Designing a nanobody against Vibrio YfiA

The target is the Vibrio ribosome hibernation protein YfiA: MKLNITGKNIEITSAIRNHIESKFKKLEKWQTDIISCQTTFSEEPGKQMKFEAVIKVPKGQLIASAIHEDLYAAINEVEQKLERQLNKLQHKPDARRAEKPEVVEEE

The starting nanobody, numbered sequentially like the target, is: QVQLVESGGGLVQAEGSLRLSCLVSGDTSSALFMGWYRQAPGKQREFVARITSSGSLTYADSVRGRFTISKDNSKKTLYLQMGSLQPEDTAVYYCRLLGLYQYWGQGTQVTVSS

Predicted structure:
Amino acid sequence: MKLNITGKNIEITSAIRNHIESKFKKLEKWQTDIISCQTTFSEEPGKQMKFEAVIKVPKGQLIASAIHEDLYAAINEVEQKLERQLNKLQHKPDARRAEKPEVVEEE
Amino acid sequence: QVQLVESGGGLVQAEGSLRLSCLVSGDTSSALFMGWYRQAPGKQREFVARITSSGSLTYADSVRGRFTISKDNSKKTLYLQMGSLQPEDTAVYYCRLLGLYQYWGQGTQVTVSS
Repeated sequence: MKLNITGKNIEITSAIRNHIESKFKKLEKWQTDIISCQTTFSEEPGKQMKFEAVIKVPKGQLIASAIHEDLYAAINEVEQKLERQLNKLQHKPDARRAEKPEVVEEE
Repeated sequence: QVQLVESGGGLVQAEGSLRLSCLVSGDTSSALFMGWYRQAPGKQREFVARITSSGSLTYADSVRGRFTISKDNSKKTLYLQMGSLQPEDTAVYYCRLLGLYQYWGQGTQVTVSS
């Protein structure tokens, strides 16, 4: 998965990049055609951190965001939200017990 | 886990100087920036100065030109050099590290007498 990571007015460090990359590897398990993923983080009022992700897929895009005091928690929540959206896209293939899903949603 | 320990506070006369230190222990490889904040009695904690991992500096308008933030990576220490101190600078000063988590020190009291 091609993952881009940007901090708004904040320079990213390799440790934070590696954490986001590691967390988002879980999304590859859903066997969807992920074209790209853009992530952005910023500091919000009240010492809050916002993390947002946009995943491009052949039929459109998936968007999730979260705000938390810790960037770690915001990343985790966004990843979980994206997992739920990806699972919804591939739910029918999973219900048919390991059939290789392809373009069943073209109907 | 990260621990931050401030030192160098105390009582000082107006127009005096102090240097605060913040000793950092633990893994700081994910740090985005470190900074100083302060809280006067009955007020909200307010931003004072910040230094990013790349060395970019930001100061609150109320301290610009009087305070200098710096760090010594070999000693794992963040500094705040405070000059031309005024009674309005009286507060507890806190060190902060922001990365995947937020860490705060216990604070060090600075009291500026007239």

Every structure and outcome here comes from a prediction model, and none is a laboratory measurement.

The first mutant, S29T, is predicted to be about neutral for binding. S29, in the nanobody's CDR1, only grazes target T13 and A15, and threonine does the same. The added methyl group appears to find little to do at this edge of the interface. The starting design remains the template, meaning the best design so far, on which each new mutant is built.

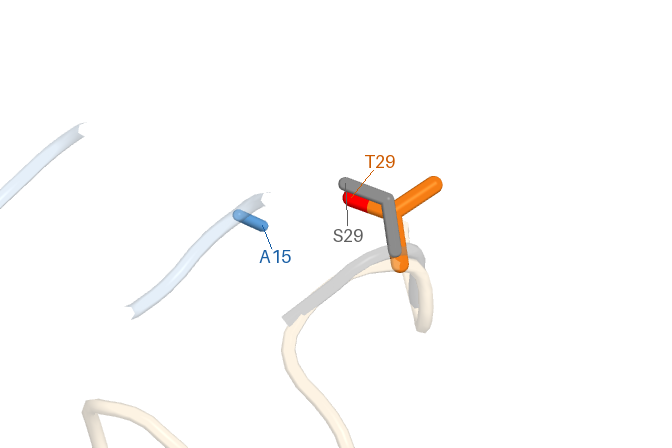
S29T is shown near target A15, with the old side chain gray, the new one orange and target residues blue. In every panel, a dashed line is a polar contact in that particular model; a bond that most other predictions lack is treated as absent in the text.

Binding-wise, S29L/L100G is predicted to be severely impaired. L100, in CDR3, rests against target I16, H19 and Y72, all helical residues, while its backbone hydrogen bonds to the backbones of L71 and Y72. The mutant has no reliable bound arrangement. Glycine removes the side chain and loosens the loop, a likely cause, although S29L may contribute.

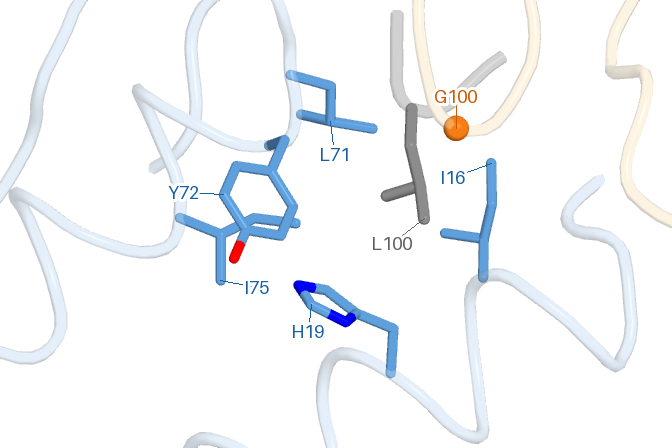
L100G is overlaid on the earlier design's pose, among target I16, H19, L71, Y72 and I75.

The predicted outcome of R50I/S53K for target engagement is a large loss. These CDR2 positions make only glancing contacts, R50 with target E43 and S53 with target T13, yet the model cannot place the mutant with confidence. Such light contacts do not explain the result, and the two replacements cannot be judged separately.

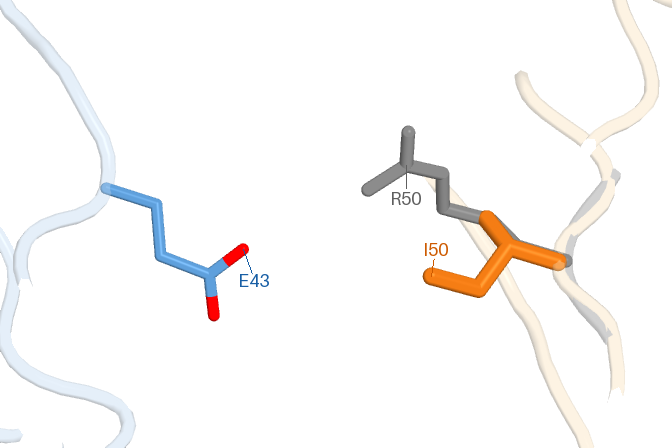
R50I is overlaid on the earlier design's pose, near target E43.

S29H/L100A is expected to be a far worse binder than the template. Its position on the target is uncertain. Alanine restrains the backbone more than glycine, but its methyl group probably cannot span the surface that leucine covers on target I16, H19 and Y72. Again, the accompanying replacement at 29 prevents a clean assignment.

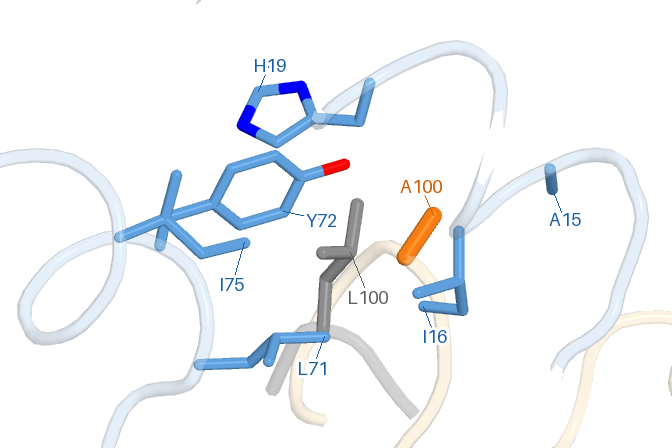
L100A is shown with target A15, I16, H19, L71, Y72 and I75.

Compared with the template, L100V brings a large loss in predicted binding. This mutant isolates position 100, and it too lacks a dependable binding mode. Valine is hydrophobic, but it is shorter than leucine and branches right beside the backbone. The site seems to need a particular shape, both to reach the target's helices and to preserve the backbone hydrogen bonds.

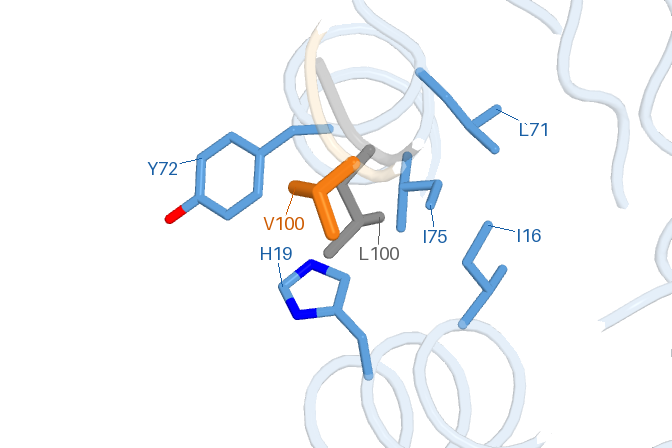
L100V is overlaid on the earlier design's pose, among target I16, H19, L71, Y72 and I75.

The call for F33Y is that predicted binding goes up. In CDR1, F33 merely brushes target E43, a strand residue that already forms a salt bridge with the nanobody's R96. Tyrosine keeps the ring and adds a hydroxyl, which hydrogen bonds to E43. Giving that carboxylate a further polar partner plausibly explains the gain. F33Y joins the template.

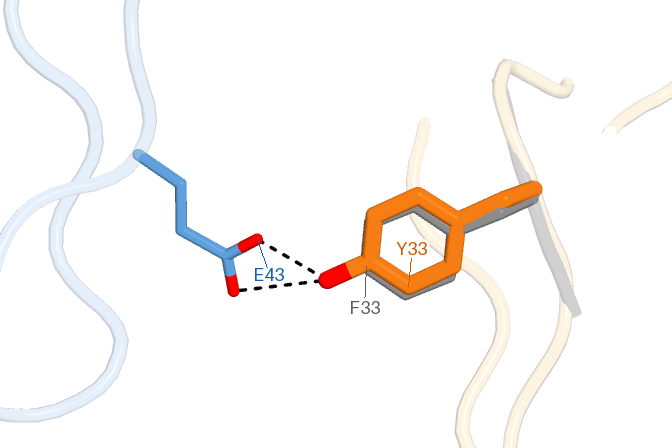
F33Y is shown with target E43.

Y101K/Q102G is predicted to be strongly unfavorable for binding. In CDR3, Y101 lies against target D70 and Y72. Q102 hydrogen bonds to the backbones of target K47 and E69, and its own backbone bonds to D70. The mutant finds no convincing placement. Lysine might seem suited to the acidic D70, but the pair gives up both an aromatic face and an amide, and either loss could be decisive.

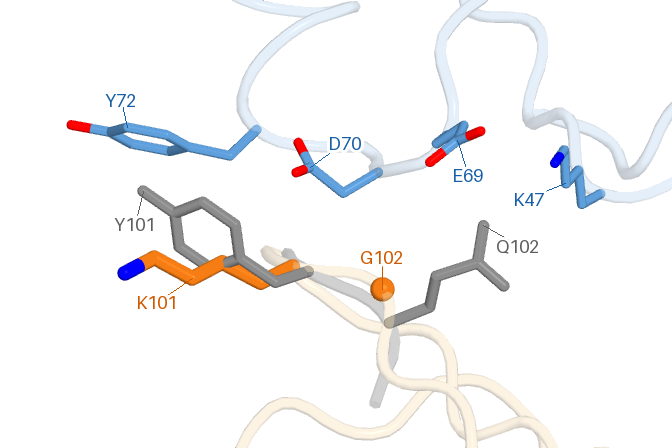
Y101K/Q102G is shown with target K47, E69, D70 and Y72.

Modelled binding is badly impaired in S54G. The template's S54, in CDR2, hydrogen bonds to E11 in a target loop, whereas the glycine mutant cannot be positioned reliably. Glycine offers E11 no side chain and gives CDR2 more freedom, so lost contact and added flexibility may both matter.

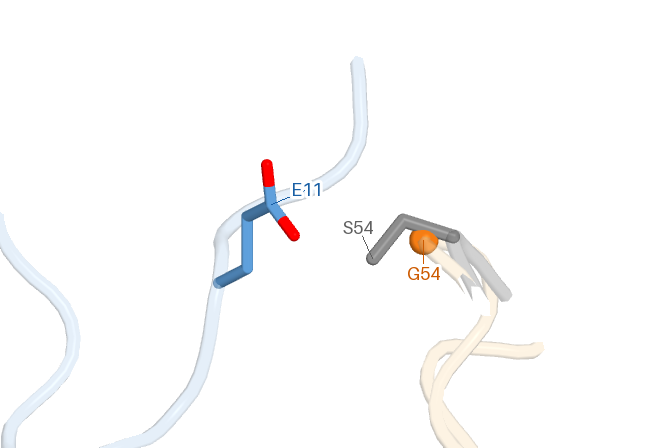
S54G is overlaid on the earlier design's pose, beside target E11.

For S56R/T58D, the predicted result is improved engagement of the target. Neither original CDR2 residue holds a steady contact. The long arginine now reaches the backbone of target N9 and hydrogen bonds to it, while D58 still has no lasting partner on the target. R56 is thus the more obvious contributor, but neither replacement is tested alone. Both are carried forward.

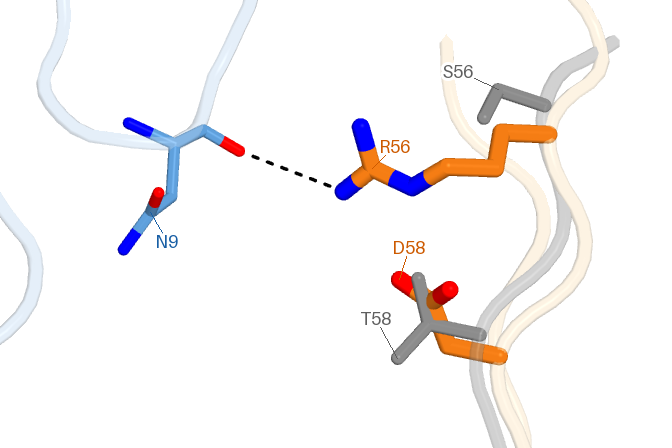
S56R/T58D is shown with target N9.

S54P is expected to bind the target less well than the template. Serine's hydrogen bond to target E11 disappears, and proline makes only faint contact with that residue. The setback is milder than with glycine, perhaps because proline keeps the loop ordered. In this setting, nothing appears to compensate for the hydroxyl, and serine stays.

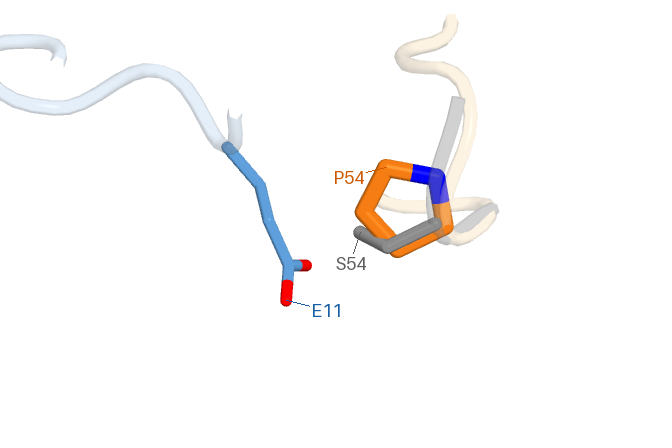
S54P is shown beside target E11.

Against the template, L32I/G99L is a large predicted loss. L32, in CDR1, nestles against the hydrophobic target residues I10, I16 and F41, while G99, in CDR3, lightly contacts target I16 and L71. No trustworthy complex emerges for the mutant. Isoleucine's different branching may fit poorly, or leucine may crowd a spot with room only for glycine.

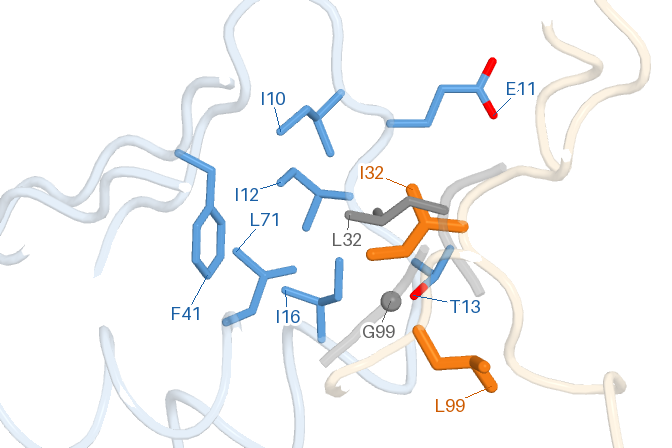
L32I/G99L is shown with target I10, E11, I12, T13, I16, F41 and L71.

Y101K/Q102G comes up again, now with R56 and D58 present, and the call is that predicted binding falls sharply. In this template Q102 also leans on target E69, in addition to its hydrogen bonds, and Y101 still covers target D70 and Y72. The mutant again has no settled position, so the CDR2 changes apparently cannot make up for disrupting this stretch of CDR3.

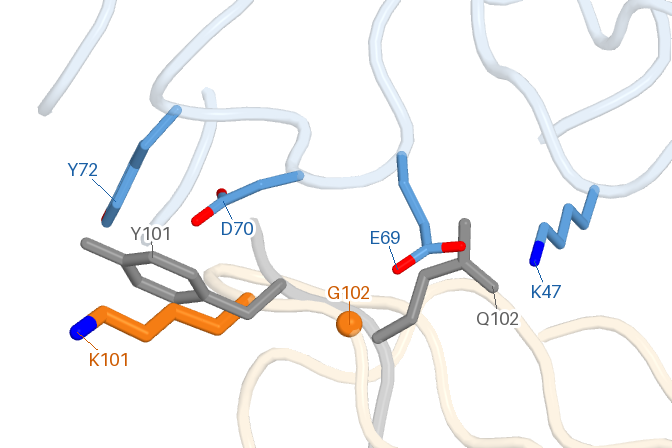
Y101K/Q102G is shown with target K47, E69, D70 and Y72.

S53A is predicted to be favorable for binding. The CDR2 serine skims target E11 and T13, and alanine keeps only the light contact with T13. The contacts do not account for the gain. One possibility is that a hydroxyl with no partner on the target is better removed, while the side chain stays small. A53 enters the template.

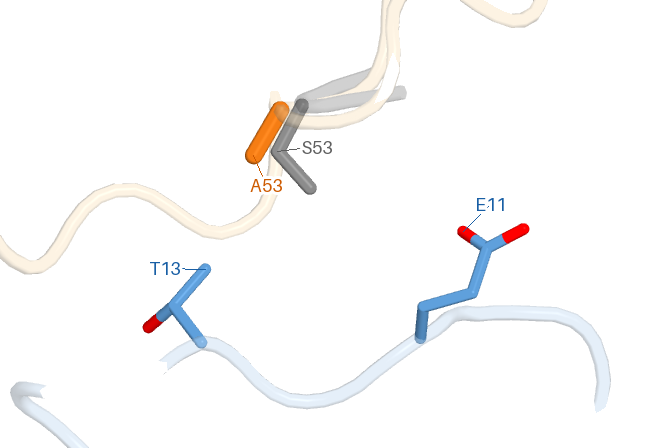
S53A is shown near target E11 and T13.

In predicted binding, L32S/Q102W is greatly impaired, and the model offers no firm placement for it. Serine puts a small polar group where leucine meets target I10, I16 and F41. Tryptophan puts a bulky ring where glutamine's amide bonds to the backbones of target K47 and E69. Either mismatch could be enough.

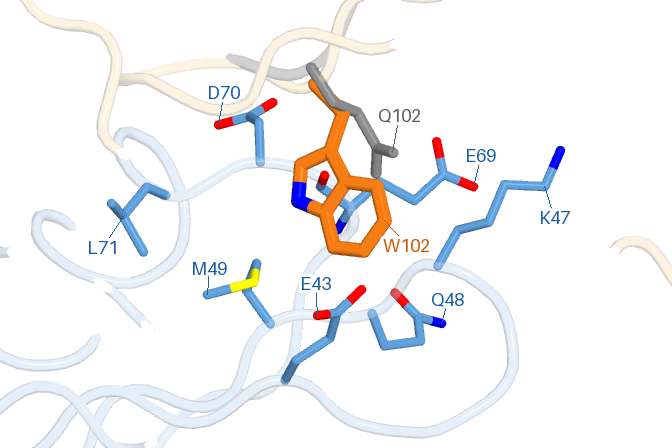
Q102W is shown with target E43, K47, Q48, M49, E69, D70 and L71.

The computed outcome of L100I is a large loss of target engagement. Leucine's fit against target I16, H19 and Y72 gives way to an uncertain binding mode. Isoleucine has the same size and similar hydrophobicity, but branches near the backbone as valine does. Together with the other replacements at 100, this suggests that the site selects for leucine's shape as well as its bulk.

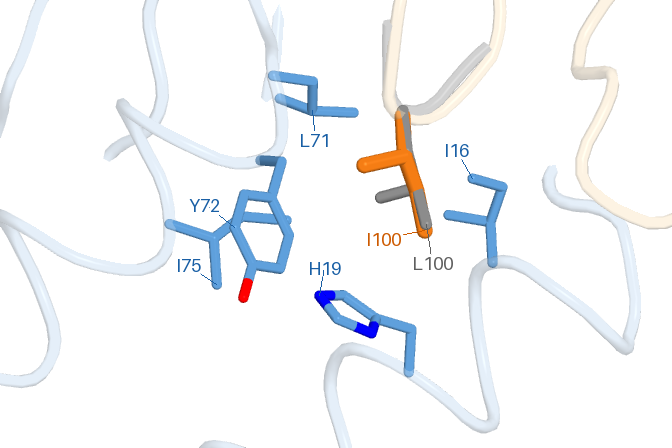
L100I is shown with target I16, H19, L71, Y72 and I75.

Q102E is predicted to be a much worse binder than the template, with no dependable position on the target. Glutamate has nearly the shape of glutamine, but its side chain cannot donate hydrogen bonds to backbone carbonyls around target K47 and E69. It also brings negative charge near target E69 and D70. This single replacement suggests that the neutral amide matters, which also fits the glycine and tryptophan mutants.

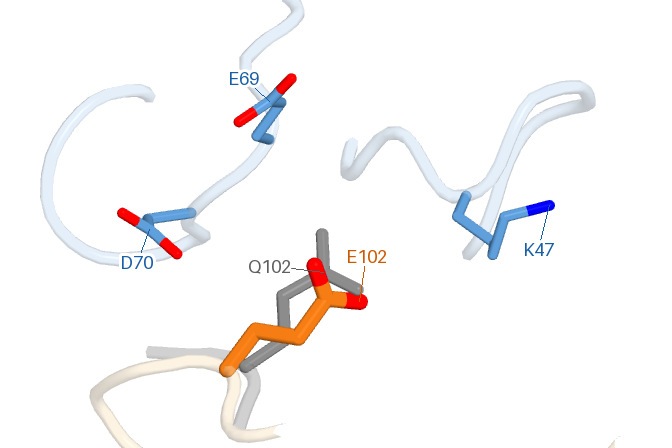
Q102E is overlaid on the earlier design's pose, near target K47, E69 and D70.

Relative to the template, S54P/Y101F is a gain in predicted binding. Phenylalanine keeps tyrosine's contacts with target D70 and Y72, so the ring seems sufficient there. Proline trades the hydrogen bond to target E11 for close packing against it, and the nanobody's T52 newly settles against target I10. S54P alone was unfavorable earlier, but that template lacked A53. The gain could therefore come from F101, from proline fitting better beside alanine, or from the combination. Both replacements are kept.

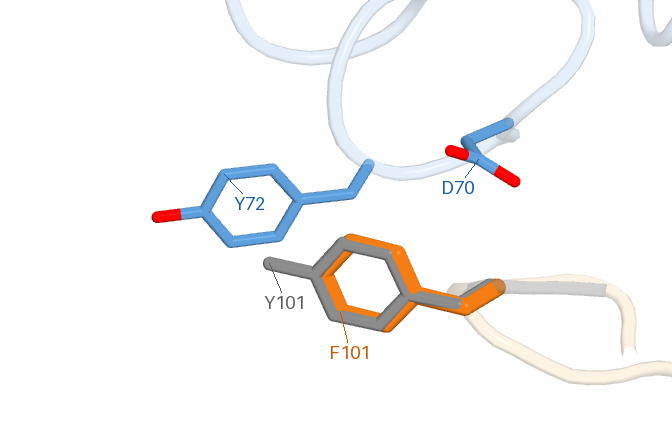
Y101F is shown with target D70 and Y72.

The best design overall carries F33Y/S53A/S54P/S56R/T58D/Y101F. It is predicted to bind far better than the starting nanobody, and its interface is modelled with confidence. Its sequence is: QVQLVESGGGLVQAEGSLRLSCLVSGDTSSALYMGWYRQAPGKQREFVARITAPGRLDYADSVRGRFTISKDNSKKTLYLQMGSLQPEDTAVYYCRLLGLFQYWGQGTQVTVSS

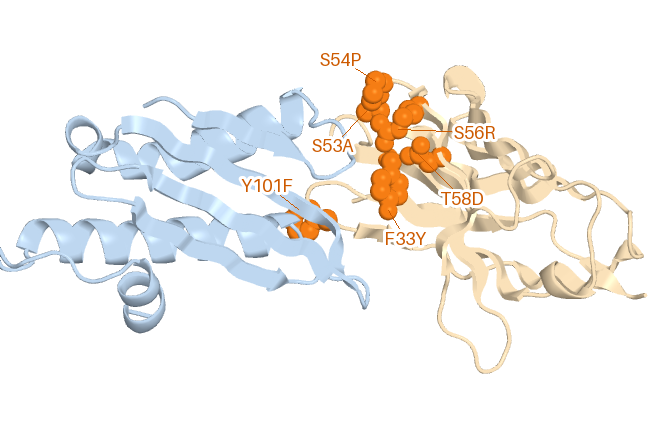
The final complex has the target in pale blue and the nanobody in pale orange, with side chains that differ from the start as orange spheres.

For this target, the predictions favor a closely fitted hydrophobic center. Nanobody position 100 wants leucine against target I16, H19 and Y72, with its backbone bonded to L71 and Y72. L32 covers target I10, I16 and F41, and is best retained along with G99, though both are changed only in pairs. An aromatic ring suits 101, over target D70 and Y72, and glutamine suits 102, where it bonds to the target backbone. In the final model, L98 also lies against target E43 and M49, and framework W104 against target K47.

Around that center, the predictions favor donors and positive charge that reach polar target groups. Y33 and R96 engage target E43. R50 and R56 both bond to the backbone of target N9 in the final model, and R56 adds a salt bridge to target E11. Position 53 does well with a small alanine, while proline at 54 is favored only alongside A53 and F101.

The predictions argue against shorter or beta-branched side chains at 100, negative charge at 102 and glycine at 54. They also disfavor the paired changes that remove the ring at 101, alter L32 or place isoleucine at 50 with lysine at 53. Even conservative replacements can be costly in the center, while most of the predicted gains come from the CDR1 and CDR2 positions around it.